# Shaping a nanobody against a bacterial plasmid stability protein

The target is a bacterial plasmid stability protein, or possibly one domain of it.

Target sequence: MKYLLDTNVISEIRKRNSNPRVLSYMRNIPIEDLFLSVVCIGEIAKGIEKLPLGKKKEELAYWLDSAVPEQFADCILPLDSECMQEWGRMCAKSKRTLPVLDSLIAATALVHRLILLTRNISDFEDIPGLSCISPWNGKH

Starting nanobody: QLQLVESGGGLVQAGGSLRLSCTASGSTYSMGWFRQGPGKEREFVAYINRSGSKTYYADSVKGRFTISRDNAKNTLYLQMNSLKSEDTAVYYCAAYDPSRLFTQVWGKGTRVTVSS

This is the structural model for those sequences.
């Protein structure tokens, strides 16, 4: 099984005091089966930019610029034409206005046939064909 | 298990220079130097990506310290010039382990003392 990580999962596993259930869940997944979206990279970059100047901001900046691409190399998925076409179809069929960033992540998961790992399953429950698991509550 | 061993610490006069080394037991991703001064929290000093093409420095050491690595020897270096008493600390090597998601491995540290 292959998985797409939502930003809240990435943020959790980076912490020094991460939730033990999340760590245990992630430990059972081979690293080569984990994927990121460029949307998540953007969300993380925005969060880092908002931090005050200091050593924490510097540390996170090098983590995002170097550690993340080193670990995920070819597994950081772009928003290419196929993904954006799926996003358009998904949004047009939806009964509600989907939040843009969440729907872009969902479209990425659908196109690449990935299971979305997220804390907030309820944000995605009405998207047909999307499989979601919360590492906070899930088991393998 | 990835292991890191620092060396090169010692006593040096203010304004002097010192070179730290850190040898890894295997391949690593990004590597860096951190330090912990007396009564202080551990703090970032410098980082270098796997290829050595990108380096990052804390503002307090910019222009004085140079980080480098030799991947053939699995060794990380820190050239410290124009040392100040504020640089007195235990210096720790850290590396991202390629086999574990976002996991840093730490050495046991090497002490640097800068005398007036």
């Amino acid at each position: 099984m292959k998985y797409l990580l939502d930003t809240n999962v990435i943020s959790e596993i980076r912490k020094r005091n991460s939730n033990p259930r999340v760590l245990s869940y992630m430990r059972n997944i081979p690293i080569e089966d984990l994927f990121l979206s460029v949307v998540c990279i953007g969300e993380i970059a925005k969060g880092i930019e908002k931090l005050p100047l200091g050593k924490k901001k510097e540390e996170l900046a090098y983590w995002l610029d170097s550690a993340v691409p080193e670990q995920f190399a070819d597994c950081i998925l772009p928003l290419d034409s196929e993904c954006m076409q799926e996003w358009g179809r998904m949004c047009a069929k939806s009964k509600r206005t989907l939040p843009v960033l969440d729907s872009l992540i969902a479209a990425t998961a659908l196109v690449h046939r990935l299971i979305l790992l997220t804390r907030n399953i309820s944000d995605f429950e009405d998207i047909p064909g999307l499989s979601c698991i919360s590492p906070w509550n899930g088991k393998h | 298990q990835l292991q890191l061993v620092e060396s090169g610490g010692g006593l040096v006069q203010a304004g002097g220079s010192l070179r730290l080394s850190c040898t890894a037991s295997g391949s690593t991703y990004s590597m860096g130097w951190f330090r912990q001064g007396p009564g202080k929290e551990r703090e970032f000093v410098a980082y270098i990506n796997r290829s050595g093409s990108k380096t990052y420095y804390a503002d307090s050491v910019k222009g004085r310290f140079t980080i480098s690595r030799d991947n053939a020897k699995n060794t990380l270096y820190l050239q410290m010039n124009s040392l100040k008493s504020e640089d007195t600390a235990v210096y720790y090597c850290a590396a991202y382990d390629p086999s574990r998601l976002f996991t840093q491995v730490w050495g046991k540290g090497t002490r640097v003392t800068v005398s007036s």

Numbering runs sequentially along each chain, without an antibody scheme. The target's site is mostly helical. It includes hydrophobic residues (I10, I13, M26, I31, L34, W63, A67, V68 and F72), the aromatic Y62, and polar or charged residues (K55, E59, D65, S66, E70 and Q71).

Every structure here, and every gain, loss or unchanged result, is computed rather than measured. Each design mutates the binder, starting from the best design so far, and mutations carry forward only where stated.

## The CDR2 edge and CDR3

Problem: What does Y47->R, at the edge of CDR2, do?

Solution: It is predicted to diminish binding greatly. Binder Y47 rests against target Y62, while the mutant has no reliable docked structure. Losing aromatic packing may matter in this setting, but the contacts cannot settle the cause.

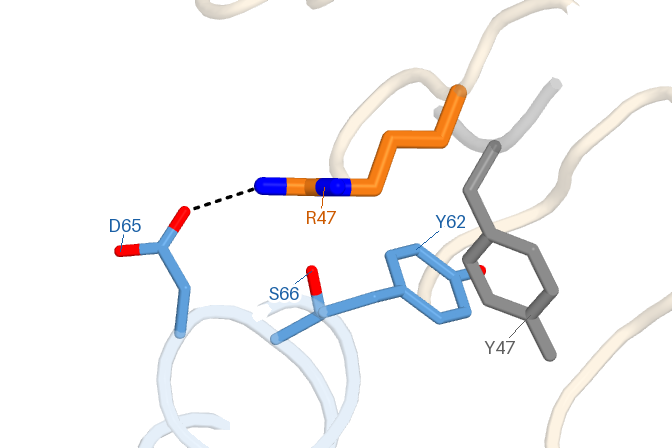
Y47->R beside target Y62, D65 and S66, with the old side chain gray, the new one orange and target residues blue. Throughout, dashed lines are the polar contacts of just the one model drawn; the discussion ignores those that don't recur across predictions.

Problem: How does S99->I in CDR3 fare?

Solution: It ranks far lower. Binder S99 only grazes target I31, and the isoleucine version cannot be placed with confidence. A bulky, branched side chain may disturb the loop.

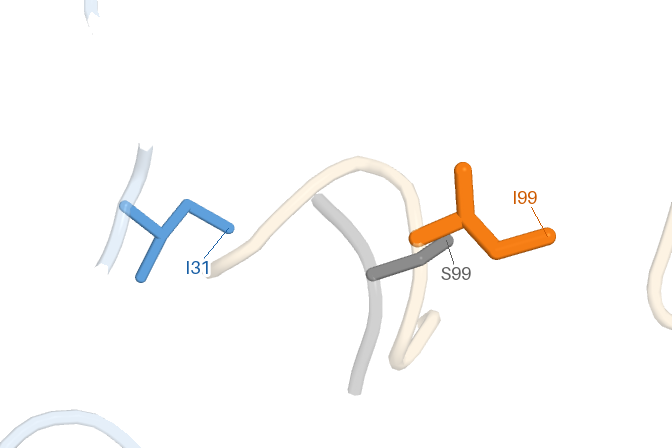
S99->I near target I31, with the variant laid onto the earlier pose.

Problem: What follows from Y29->H + Y96->F + L101->S?

Solution: The set is predicted to destabilize the complex severely. Beforehand, binder Y29 meets target E70 and Q71, Y96 meets target W63 and A67, and L101 meets target I13, L34 and F72. No dependable binding mode remains. Lost hydrophobic packing is plausible, though no single mutation can be blamed.

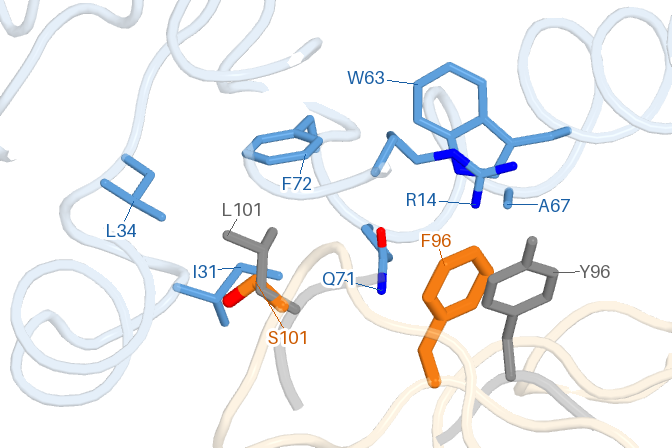
L101->S and Y96->F among target residues including L34, W63, A67 and F72.

Problem: What happens with L101->F?

Solution: The design ranks lower. Phenylalanine keeps leucine's contacts and adds target I31, while binder F102 reaches target I10. However, binder Y96 loses target W63, suggesting that the larger ring shifts the loop at a cost.

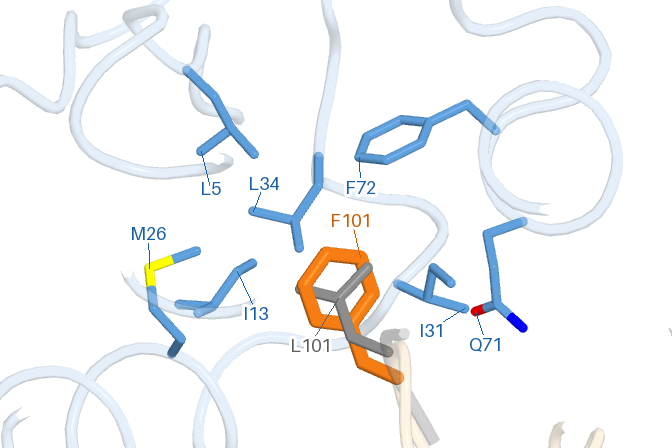
L101->F with target I13, I31, L34, F72 and neighbors.

Problem: How does K54->R + Y96->R + Q104->I compare?

Solution: It ranks much lower, and its placement is uncertain. Originally, binder K54 forms a salt bridge with target D65, and Q104 has no steady partner. Replacing Y96 with a charge beside target W63 and A67 may be costly, but that change is not isolated.

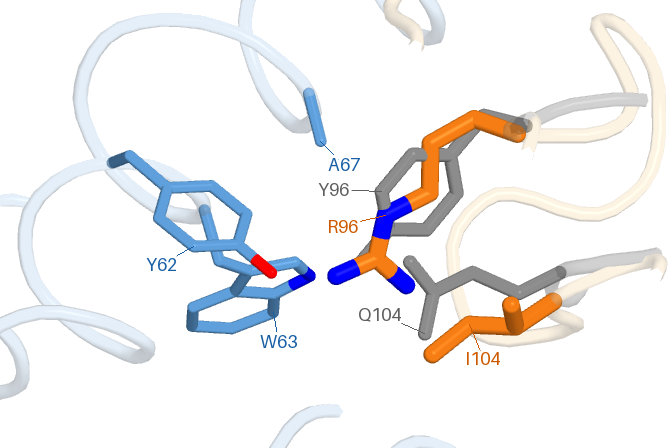
Y96->R and Q104->I laid onto the earlier pose, near target Y62, W63 and A67.

## Along the target from Y62 to Q71

Problem: What is the effect of Y29->L in CDR1?

Solution: It is predicted to boost binding and carries forward. Leucine lies against target E70 and Q71 as tyrosine does, so this contact needs no ring. Binder R50 gains packing with target E70, while binder F34, F44 and Y56 lose packing with target E59, E58 and D65, respectively. The nanobody may settle differently around the smaller side chain.

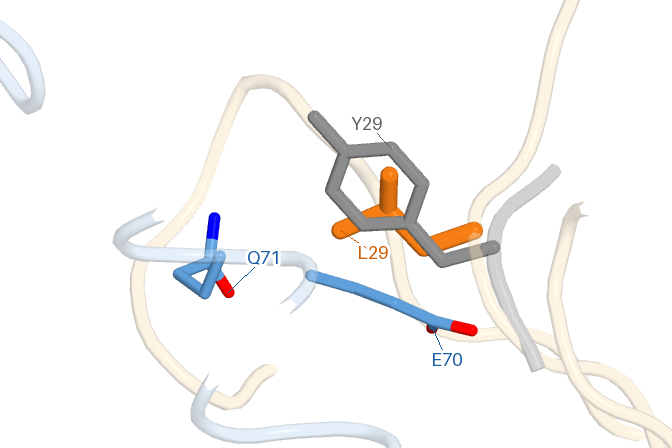
Y29->L beside target E70 and Q71.

Problem: What does R100->Q in CDR3 do?

Solution: Predicted binding is essentially unchanged, so R100 stays. Arginine sits near the like charge of target R27, whereas glutamine brushes target I31 and Q71. Relieving that repulsion seems to offer little by itself.

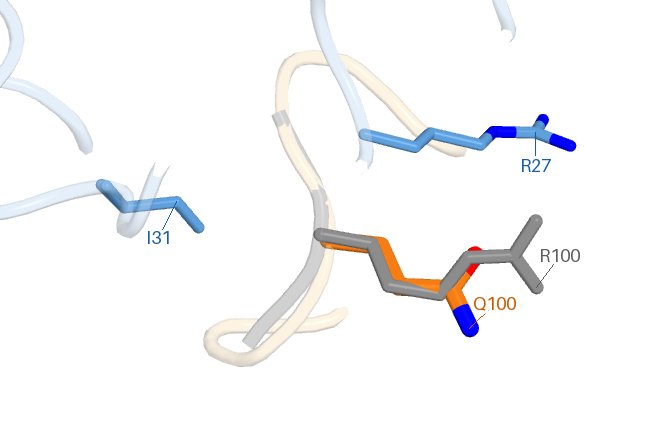
R100->Q near target R27 and I31.

Problem: How does Y47->R fare in the current background?

Solution: It is predicted to stabilize the complex and is kept. Arginine takes over the packing against target Y62, possibly through a cation-pi interaction, while binder L101 loses target Q71 and binder F102 loses target V68. Only Y29->L separates this design from the earlier Y47->R design, so a mutation's effect can depend on another position.

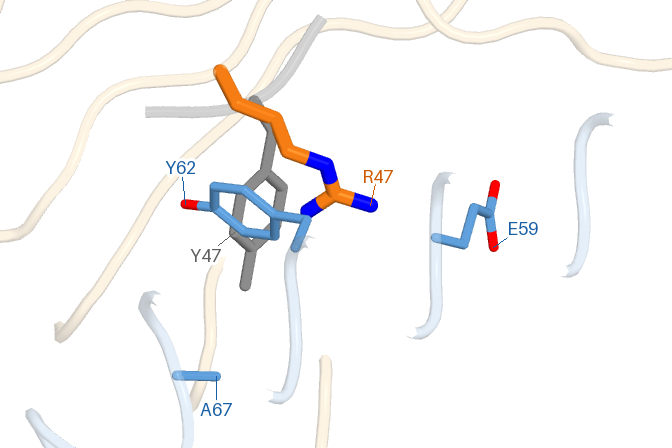
Y47->R with target E59, Y62 and A67.

Problem: What comes of L29->T + S30->R + R47->M?

Solution: The combination ranks far lower, with no trustworthy docking. It alters binder L29's packing against target E70 and Q71, and binder R47's against target Y62. It also removes binder S30, which hydrogen-bonds to target Y62 and E70, in a spot where arginine may be too large.

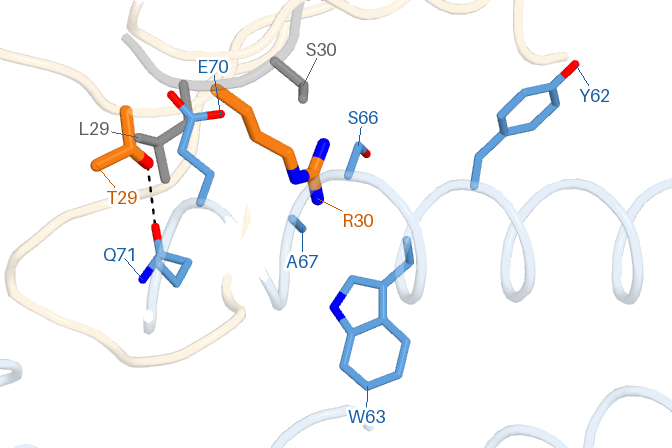
S30->R and L29->T near target residues including Y62, E70 and Q71.

Problem: Where does L29->Y + R47->Y + Q104->R rank?

Solution: It ranks far below the best design so far. The restored tyrosines keep the same target partners, but binder R50 loses packing with target E70, R100 its backbone bond to target Q71, and F102 its contact with target I10. Binder R104 forms a salt bridge with target E59 yet approaches the positive target R14. Undoing two favorable mutations probably contributes.

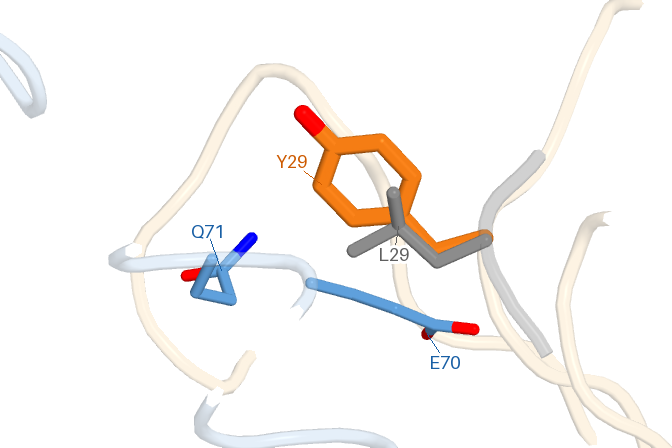
L29->Y beside target E70 and Q71.

## CDR2 and the flanks of CDR3

Problem: What does R50->N + K54->R + L101->Q do?

Solution: It is predicted to diminish binding sharply, leaving no credible pose. Before mutation, binder R50 contacts target E70, while binder K54 has no steady partner in this model. Polar glutamine may be a poor substitute for L101 against target I13, L34 and F72, although the effects cannot be separated.

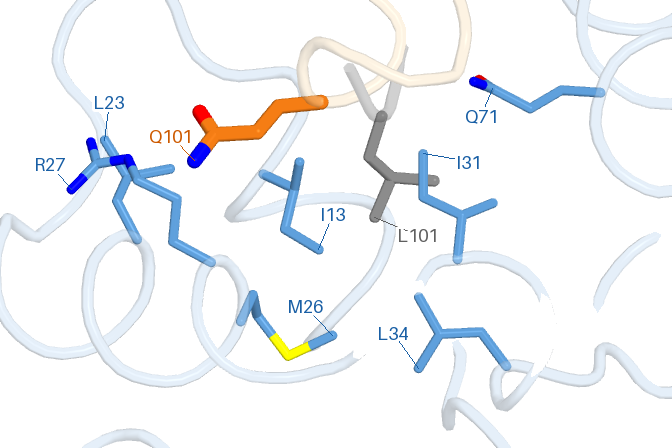
L101->Q laid onto the earlier pose, among target residues including I13, I31 and L34.

Problem: What results from R50->L + R100->V + Q104->E?

Solution: The design ranks higher, and all three mutations carry forward. Binder L50 retains the packing and backbone hydrogen bond with target E70, V100 retains the backbone bond to target Q71, and E104 still has no steady partner. These unchanged contacts do not explain the gain, but they show that backbone bonds can survive side-chain replacement.

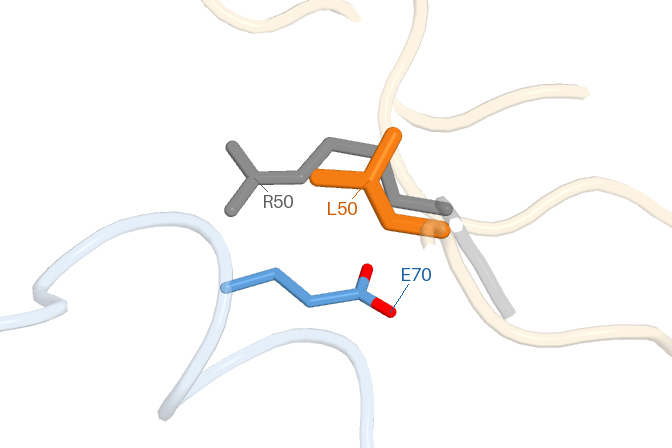
R50->L beside target E70.

Problem: How does L50->I + K54->I + D97->S fare?

Solution: It is predicted to destabilize the complex. Binder I50 keeps its contacts with target E70, S97 gains a backbone bond to target Q71, and binder L101 and F102 add contacts. However, target D65 loses both its salt bridge to binder K54, present in the best design so far, and its hydrogen bond to binder Y56. Those losses may outweigh the additions.

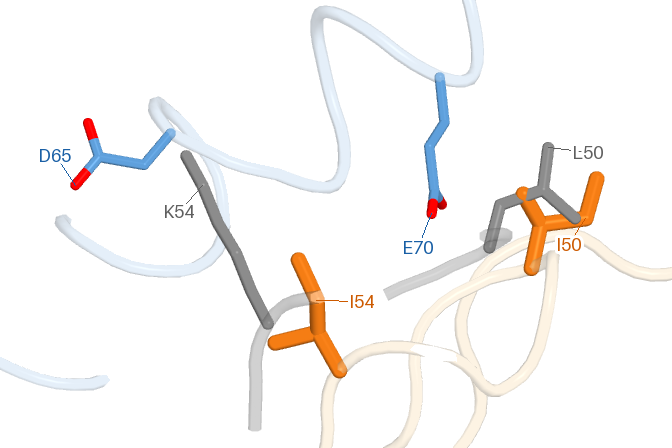
L50->I and K54->I with target D65 and E70.

## CDR3 and the hydrophobic patch

Problem: What is the effect of F102->S?

Solution: This mutation is predicted to diminish binding greatly. Binder F102 nestles among target I10, I13, W63 and F72 and makes a backbone bond to target Q71. Serine merely skims target I13, R27 and Q71. Binder Y96 also loses target W63, and V100 its bond to target Q71, suggesting that the ring anchors the whole loop.

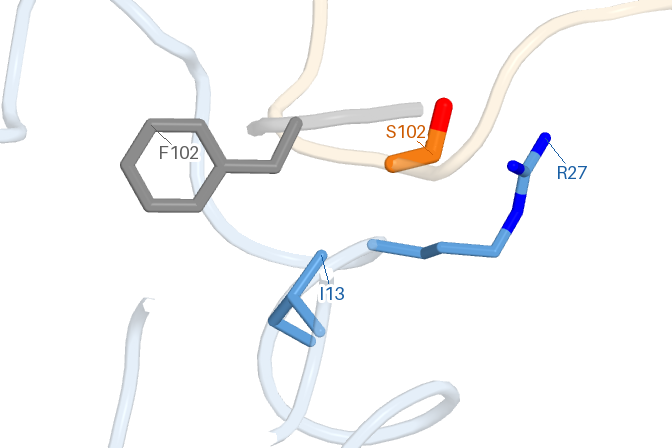
F102->S near target I13 and R27, with the old binder laid onto the new pose.

Problem: What happens with Y96->L + P98->L + F102->L?

Solution: The design ranks much lower and cannot be docked reliably. It replaces both rings that meet target W63, along with a proline lightly touching target I31 and Q71. Hydrophobicity alone may not substitute for ring shape and loop stiffness.

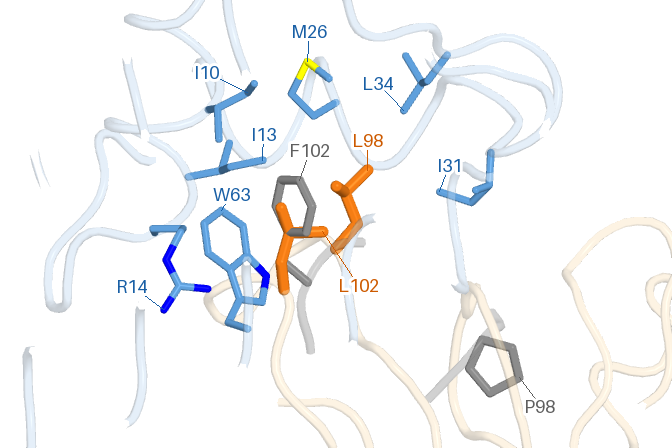
F102->L and P98->L among target residues including I10, I13, I31 and W63.

Problem: How does L101->R compare?

Solution: It is predicted to destabilize the complex severely. Leucine's contacts with target I13, L34 and F72 give way to an unresolved binding mode. A long, charged side chain probably suits this nonpolar surface poorly.

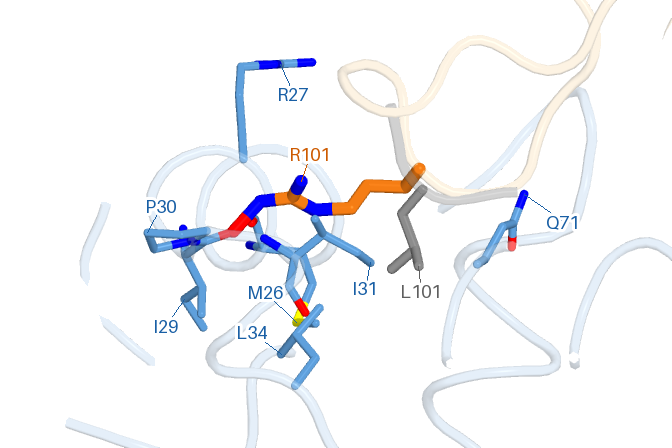
L101->R near target residues including M26, R27, I31 and L34.

Problem: What does F102->H do?

Solution: It ranks far lower. Histidine keeps target I13, W63 and the backbone bond to Q71, adding contact with target R14 and a hydrogen bond to W63. Binder L101 also gains target M26 and I31. Yet histidine loses target I10 and F72, and binder Y96 loses target W63. The smaller, more polar ring apparently fills the patch less well.

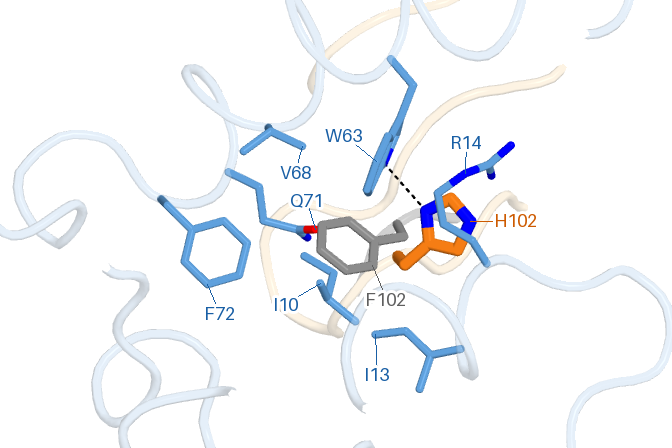
F102->H with target I10, I13, R14, W63, F72 and neighbors.

## The whole interface

The best design overall carries Y29->L + Y47->R + R50->L + R100->V + Q104->E. It ranks far higher than the start, with a confidently predicted interface.

Final nanobody: QLQLVESGGGLVQAGGSLRLSCTASGSTLSMGWFRQGPGKEREFVARINLSGSKTYYADSVKGRFTISRDNAKNTLYLQMNSLKSEDTAVYYCAAYDPSVLFTEVWGKGTRVTVSS

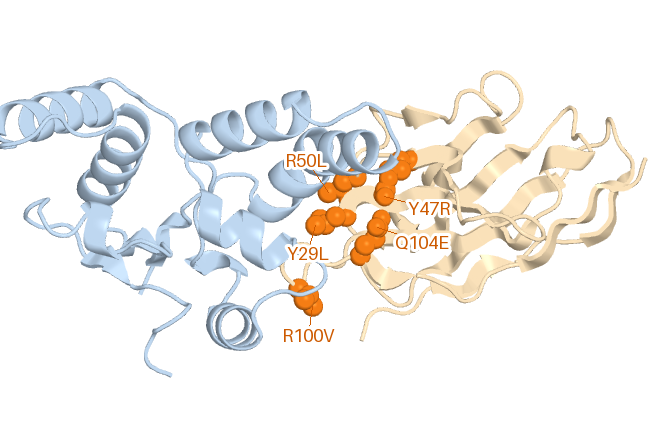
The final complex, with the target pale blue, the binder pale orange and side chains that differ from the start as orange spheres.

The predictions favor a hydrophobic CDR3 anchor: phenylalanine at binder 102 against target I10, I13, W63 and F72, and leucine at 101 against target I13, L34 and F72. Binder Y96 covers target W63 and A67, though it is never changed alone.

Around that anchor, they favor leucine at binder 29 against target E70 and Q71 and, with that leucine present, arginine at 47 against target Y62. The best design retains binder S30's hydrogen bonds to target Y62 and E70, and the polar contacts of binder K54 and Y56 with target D65. Binder L50, V100 and E104 are supported only as a group.

The predictions argue against small or polar replacements at binder 102, charge or extra bulk at 101, and trading the target D65 interactions for more packing elsewhere.